# Side-chain swaps in a minibinder against a bacterial DUF1436 family protein

Target sequence: MYNDKDLVQLYFRKDRDILIIGSRTWDGPYKTCGFPTIVPYTTSNEILGKLIVDHFSRVDSFTSKDENANFFKELKGMSSWRKFAQAVGLICVWKTHHEYEMIYNVRNSDNSFSPDGKHCSHLSICSSEELIGAKAKELMGLQQEDTKSM

Starting binder: MDEERLRSLLEAFSSKLKVLSVIQITKDRYEVTVEYDGEERKATASAVKIEPRYHITLNIQSEDDGDLLVNYQIFADE

Folding the sequences together gives this model.
């Protein structure tokens, strides 16, 4: 019951890029798997939605050999989790047989992420790729501007 | 969320995980000490209610500051 969903994570830097990584669980926590897809932040909603769906389609093919805790190092200059986490926002996309649930996260001072408790989107599993991408981008737009470059 | 409930949920998700202590630090966030894969580690957890369920996270990072060891994310009923 508690692990009845698939997970794709969207790490993003406003006006820079979006990193998309799938996750899988076997008997415990979800673990990031495979290689991320990295695209410009300006990527169209339809293409972003297609990439999210494509990452969900890969989940069942992963084995434990595909675990990739260091996926974030594929983004140039990101040598540590701390450096990466301080640069990005996070949208968690959960998928069931019935819906996509997209949850906006905030970065905590210890470089972990947690849901902000206020902002999520629910979409029918039959939603178009354009709508999926549009809702993800809408949530990314919630990120508060920093007075310094990201 | 009740600290004993959180401990039960975290331990139910992984046989490699034993929760040694839970201390609530904010409404939704907890400092957690765990034994993970035979080693004692400090971690943080959150339990945020997004109707109708809690979204629970547990994050364990390497103190060498380069690896993400655990990133639990799951839904739980009340």
């Amino acid at each position: 019951m508690y692990n009845d969903k698939d997970l794709v994570q969207l790490y993003f830097r406003k006006d820079r890029d979006i990193l998309i990584i799938g996750s899988r669980t076997w008997d415990g926590p979800y673990k990031t798997c495979g290689f991320p897809t990295i695209v410009p932040y300006t990527t169209s909603n339809e293409i972003l939605g297609k990439l999210i769906v494509d990452h969900f389609s890969r989940v069942d093919s992963f084995t434990s050999k595909d675990e990739n805790a260091n996926f974030f190092k594929e983004l140039k200059g990101m040598s540590s989790w701390r450096k990466f986490a301080q640069a990005v926002g996070l949208i968690c996309v959960w998928k069931t047989h019935h819906e996509y649930e997209m949850i906006y996260n905030v970065r905590n001072s210890d470089n972990s992420f947690s849901p902000d408790g206020k902002h999520c989107s629910h979409l029918s599993i039959c939603s178009s790729e354009e709508l999926i991408g549009a809702k993800a981008k809408e949530l990314m737009g919630l990120q508060q501007e920093d007075t310094k470059s990201m | 969320m009740d600290e004993e409930r959180l401990r039960s949920l975290l331990e139910a998700f992984s046989s490699k995980l034993k929760v040694l202590s839970v201390i609530q630090i904010t409404k939704d966030r907890y400092e957690v000490t765990v034994e993970y894969d035979g080693e004692e580690r400090k971690a943080t957890a959150s339990a945020v209610k997004i109707e109708p369920r809690y979204h629970i996270t547990l994050n364990i990072q390497s103190e060498d500051d380069g690896d993400l060891l655990v990133n639990y994310q799951i839904f739980a009923d009340e």

All structures and binding changes here are computed, reflecting how a structure prediction model rates each variant's interface, and none is measured.

## Candidate 1: N59D, D67E, D77R

Binder N59, on strand 4, rests against target S112. In the binder's loops, D67 grazes target N70 and K73, and D77 grazes target M1. For this variant, the predicted result is a binding loss relative to the starting design, which remains the running best. No reliable pose emerges. N59D may put a charge too near target D110, though any of the swaps could be responsible.

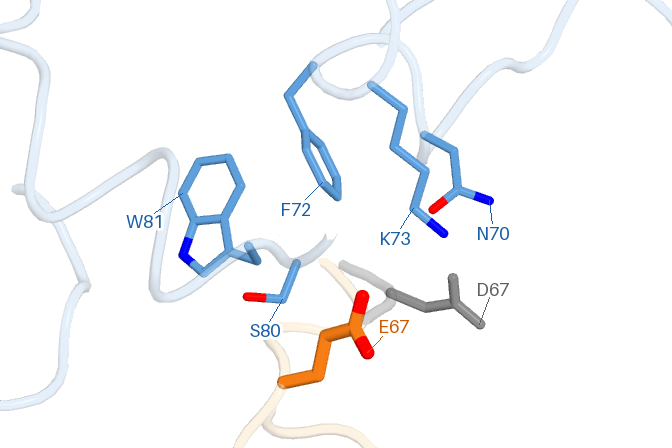
D67E overlaid on the earlier pose near target N70, K73 and W81, with the old side chain gray, the new one orange and target residues blue. In every panel, a dashed line is a polar contact in that particular model; the description keeps to bonds found in a majority of the models.

## Candidate 2: L68I, Q73R

Binder loop residue L68 leans on target W81, and Q73, on strand 5, meets target W94. Judged against the running best, the pair confers essentially no change in predicted binding and is not kept. Both replacements reach the same tryptophans, probably because each still offers an aliphatic surface.

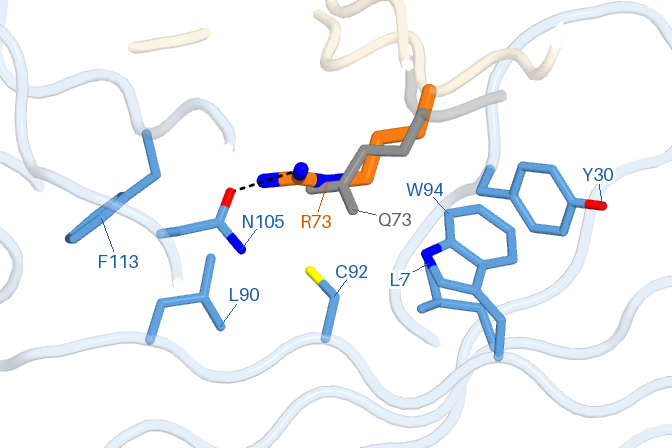
Q73R near target Y30, W94 and N105.

## Candidate 3: R5V, Q61Y, N71L

Binder R5, in helix 1, has no lasting target contact. Q61 touches target W81 and hydrogen-bonds to the target's D110 backbone, while N71 skims target Q9, Y11 and Y30. This variant is predicted to perform worse than the running best, and its placement is uncertain. Losing the glutamine's hydrogen bond is one possible cause.

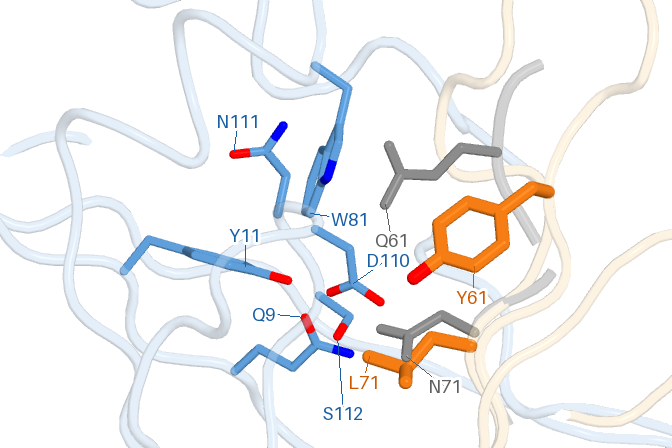
Q61Y and N71L with target Q9, Y11, W81 and D110.

## Candidate 4: L9A, Q73R

Binder L9 sits in helix 1 without a consistent target partner, and Q73 lies against target W94. These swaps leave the predicted interaction about where it was, so the running best stands. R73 keeps W94, reaches target C92 and hydrogen-bonds to target N105. Extra contacts evidently need not bring a gain.

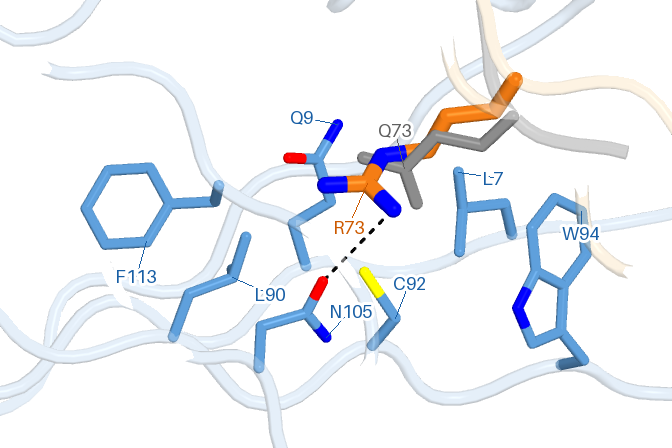
Q73R beside target C92, W94 and N105.

## Candidate 5: H55F, Y72V

Binder H55, on strand 4, contacts target I103 and P115, and Y72, on strand 5, covers target P29. The computed result is a binding loss relative to the running best. The model cannot settle on a pose. Aromatic faces stack well against proline, so valine may be a poor substitute at 72, but H55F could also contribute.

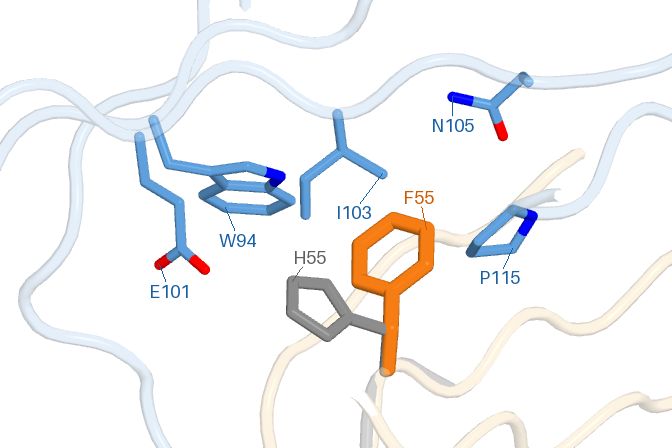
H55F near target E101, I103 and P115.

## Candidate 6: L68E, Q73Y, D77S

Binder L68 and Q73 meet target W81 and W94 respectively, and D77 brushes target M1. Judged against the running best, the trio confers about the same predicted binding and is set aside. Y73 spreads across target L7, Y30 and W94, and its backbone hydrogen-bonds to target N3. E68 gives up W81, which binder L69 picks up, and S77 has no regular partner. Gains and losses may cancel.

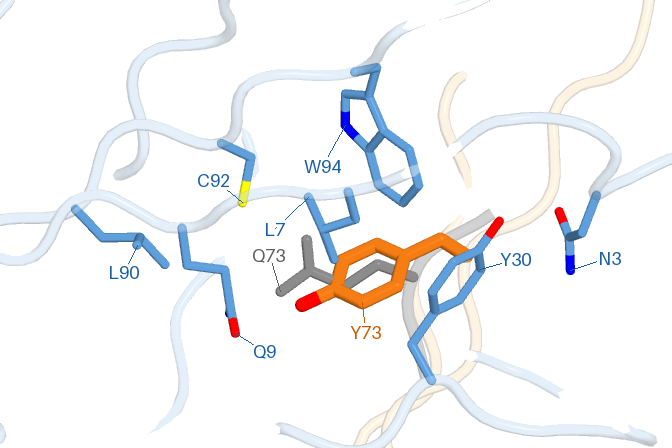
Q73Y among target N3, L7, Y30 and W94.

## Candidate 7: L68E, Y72F, Q73Y

Binder L68 lies against target W81, Y72 against target P29, and Q73 against target W94. This variant is predicted to perform far better than the running best and replaces it, carrying all three swaps forward.

F72 covers target G28 and P29. Y73 makes the contacts seen in candidate 6 plus a hydrogen bond to target Q9, while E68 only skims the target. Binder V70 also reaches target P29, and H55 hydrogen-bonds to target E101. Candidate 6 differs only in having D77S and lacking Y72F, which suggests that removing the hydroxyl helps the ring settle on the glycine-proline loop. Whether that requires Y73 is untested.

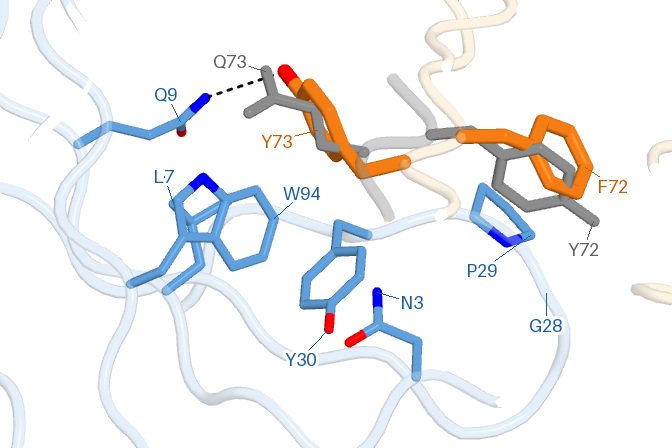
Q73Y and Y72F with target Q9, G28, P29, Y30 and W94.

## Candidate 8: S46N, Q61D, F72L

Binder S46, on strand 3, grazes target S114 and P115, Q61 grazes target D110, and F72 covers target G28 and P29. These swaps greatly weaken the predicted interaction, and the running best stays. With no dependable pose to inspect, plausible causes include the lost ring and repulsion between binder D61 and target D110.

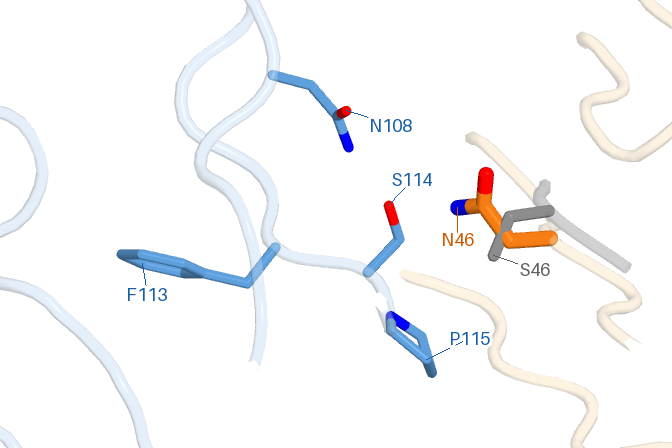
S46N near target S114 and P115.

## Candidate 9: R29Y, Y36H, R53M

On binder strand 2, R29 contacts target N108 and Y36 brushes target P29. R53, on strand 4, forms a salt bridge with target E101 but sits near the like-charged target K5. The predicted result is a large binding loss relative to the running best. No convincing complex forms, perhaps because two positive charges disappear from a face that meets target E101 and D110.

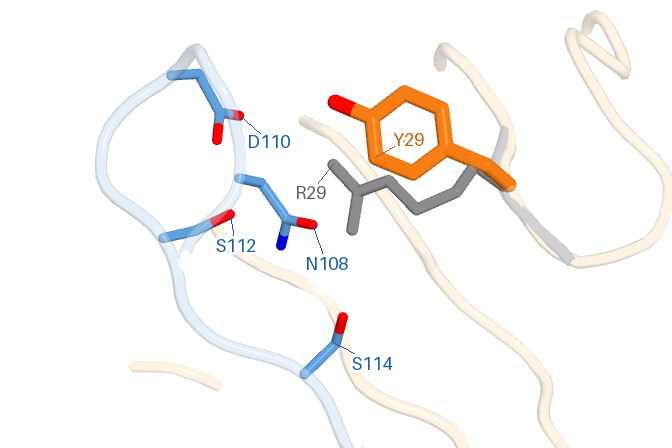
R29Y superimposed on the earlier pose near target N108 and D110.

## Candidate 10: F13H, L69P

Binder F13, in helix 1, touches target N3 and G28, and loop residue L69 touches target S112. Judged against the running best, the pair confers improved predicted binding, and both swaps are carried forward.

H13 only skims target G28, while P69 meets target W81 and S112. Binder D65 gains a backbone-to-backbone hydrogen bond with target R82, though Y73 loses its bond to target Q9. Proline may stiffen the loop in a useful shape while offering its ring to the tryptophan, but neither swap is tested alone.

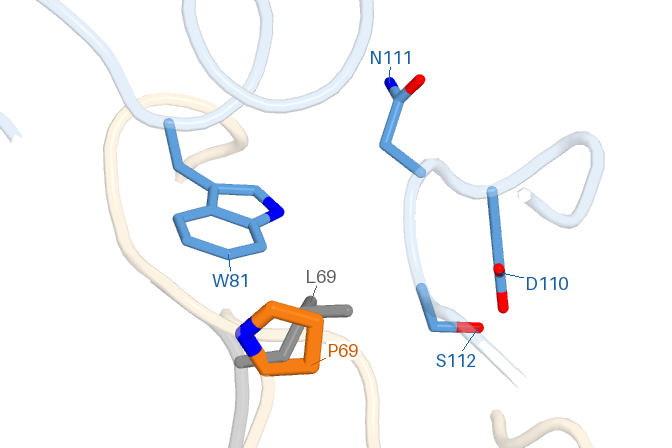
L69P beside target W81 and S112.

## Candidate 11: E68A, F72R

Binder E68 now rests on target W81, and F72 on target G28 and P29. This variant is predicted to perform worse than the running best and is dropped. Both replacements keep those partners, so the contacts alone don't explain the loss. A flexible, charged arginine may fit the proline less well than a flat ring.

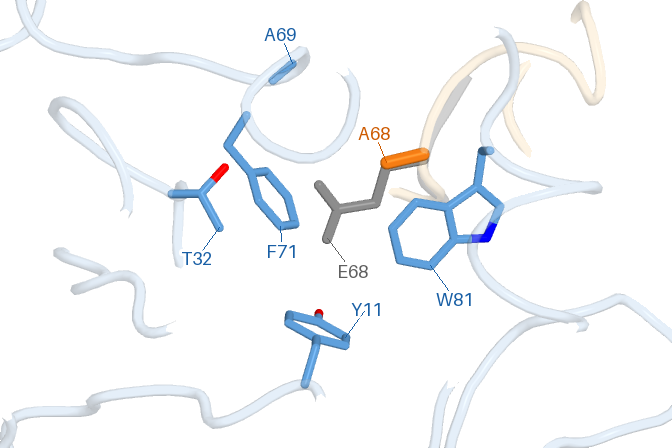
E68A near target T32, A69 and W81.

## Candidate 12: Q61A, Y73W

Binder Q61 contacts target D110, and Y73 lies against target Y30 and W94. The pair weakens the predicted interaction, leaving the running best in place. A61 still meets D110, and W73 adds target C92 and P115 to the tyrosine's partners. The larger ring may crowd the site, or the glutamine may be missed.

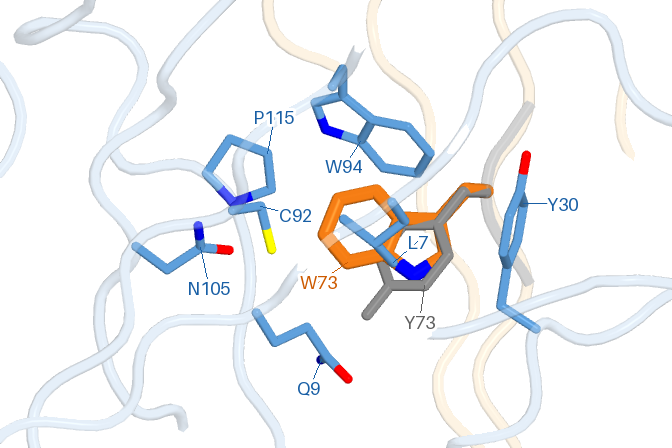
Y73W among target Y30, C92, W94 and P115.

## Candidate 13: K18R, H55V

Binder K18, on strand 1, has no persistent target contact. H55 hydrogen-bonds to target E101 and touches target I103. The computed binding result is rough parity with the running best, so neither swap is kept. R18 stays uninvolved and V55 meets target P115. Binder R53 forms a salt bridge with E101, possibly compensating for the histidine's lost bond.

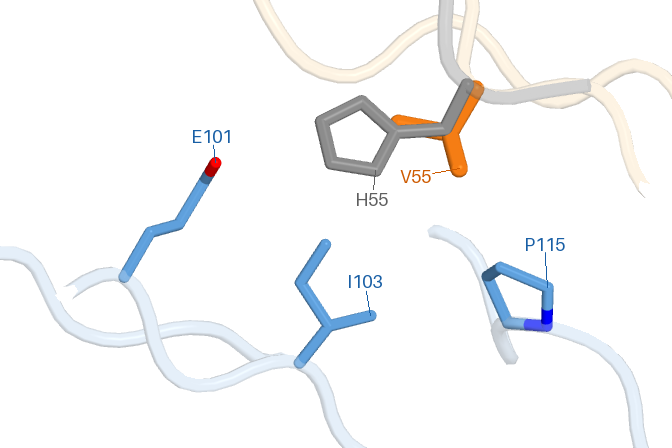
H55V near target E101, I103 and P115.

## Candidate 14: Y36I, S46N, N59V

Binder Y36 brushes target P29, S46 brushes target S114 and P115, and N59 sits against target S112. Judged against the running best, the trio confers diminished predicted binding and is discarded. I36 loses contact, N46 reaches S114 and V59 keeps S112. Binder P69 loses S112 and T57 loses P115, suggesting that the changes disturb neighboring packing.

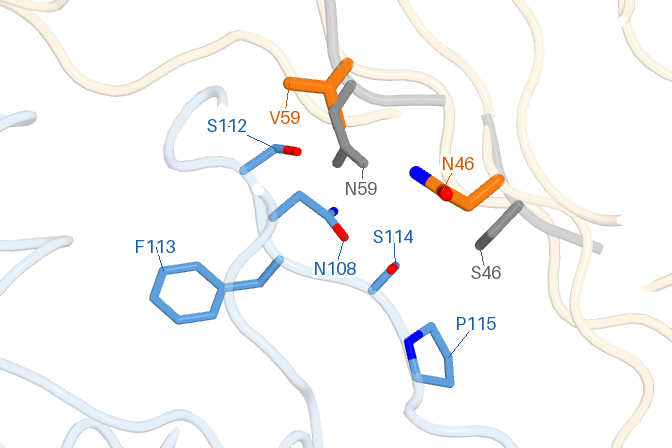
N59V and S46N with target S112, S114 and P115.

## Candidate 15: E68D, F72L, F75V

Binder E68 touches target W81, F72 covers target G28 and P29, and F75, on strand 5, lies against target K5 and W94. This variant is predicted to perform far worse than the running best. L72 keeps its partners, but D68 shifts to target A69, V75 only grazes K5, and the binder's D65 backbone bond disappears. The smaller side chains probably leave both target tryptophans less covered.

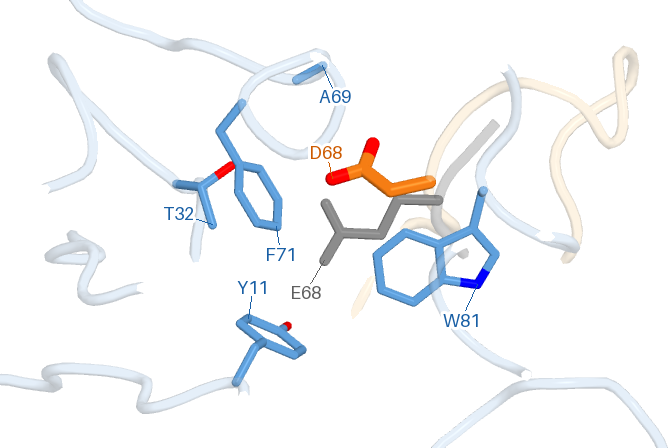
E68D near target A69 and W81.

## Candidate 16: I50V, Y73W

Binder I50, on strand 3, meets target I103, and Y73 meets target Y30 and W94. The pair sharply weakens the predicted interaction and is not kept. V50 retains I103 and adds target C120, while W73 again adds target C92 and P115. A second loss involving tryptophan suggests it is too bulky here, although trimming I50 may also cost something.

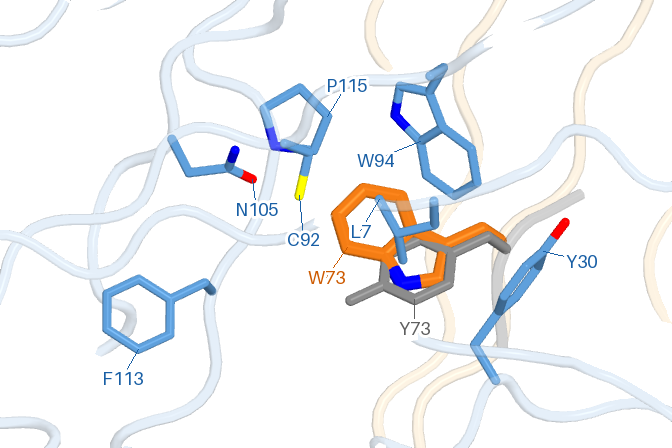
Y73W beside target Y30, C92, W94 and P115.

## Candidate 17: F72R, Y73Q

Binder F72 and Y73 together cover target G28, P29, Y30 and W94. The predicted result is a large binding loss relative to the running best. The binder cannot be placed with confidence. Glutamine at 73 works in the starting design, next to Y72, so losing both rings at once may be the problem.

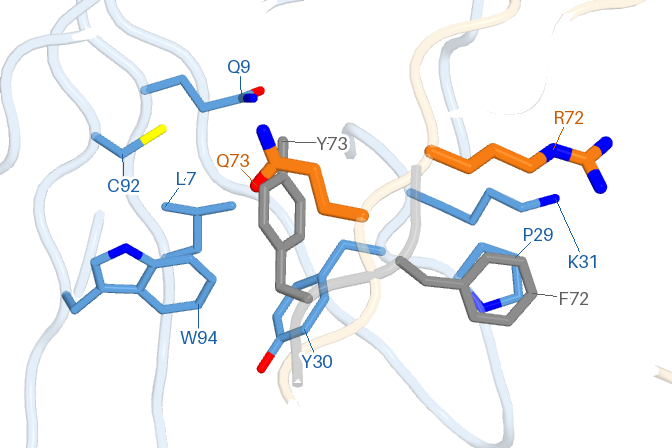
Y73Q and F72R overlaid on the earlier pose near target P29, Y30 and W94.

## Candidate 18: T44S, G66D, F75P

Binder T44 hydrogen-bonds to target D110, G66 makes a backbone-to-backbone hydrogen bond with target W81, and F75 contacts target K5 and W94. Judged against the running best, the trio confers diminished predicted binding. S44 and D66 preserve those bonds, and D66 adds a salt bridge to target R82, but the binder's D65 backbone bond is lost. P75 leaves the interface, and its missing aromatic ring and backbone NH may outweigh the new charge pair.

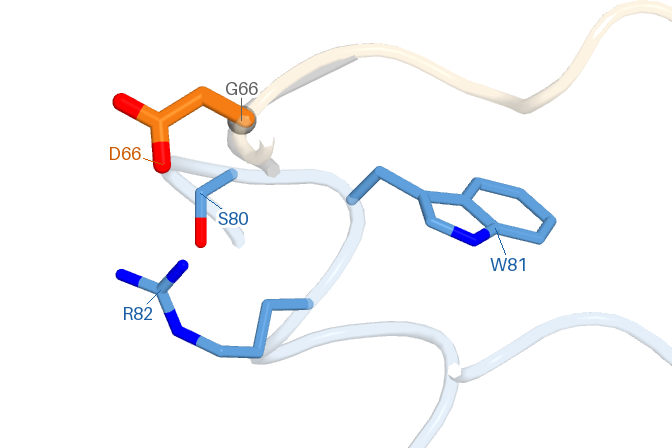
G66D with target S80, W81 and R82.

## What the predictions favor

The overall best is candidate 10, which carries F13H, L68E, L69P, Y72F and Q73Y and is predicted to bind far better than the starting design.

Final binder: MDEERLRSLLEAHSSKLKVLSVIQITKDRYEVTVEYDGEERKATASAVKIEPRYHITLNIQSEDDGDEPVNFYIFADE

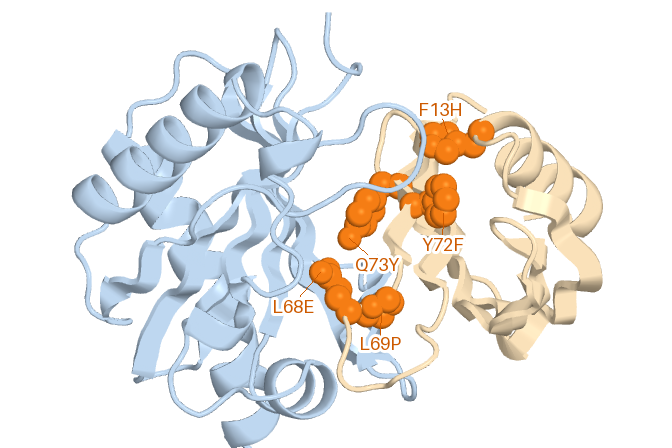
The whole final complex, with the target pale blue, the binder pale orange and side chains that differ from the start as orange spheres.

The predictions favor three aromatic residues on binder strand 5: F72 over target G28 and P29, Y73 against target Y30 and W94, and F75 against target K5 and W94. Binder N71 secures this strand with a backbone hydrogen bond to target Y30. In the preceding loop, E68 and P69 meet target W81, while the G66 and D65 backbones bond to target W81 and R82.

Elsewhere, the modelled interface uses hydrophobic I50 against target I103 and polar binder residues R29, T44, N59 and Q61 around target N108, D110 and S112. Position 55 tolerates histidine or valine.

The predictions argue against losing the rings at 72 or 75 and enlarging 73 to tryptophan. More tentatively, they disfavor aspartate at 59 or 61 and removing R29 and R53 together. Each warning rests on combined swaps, so the blame is inferred.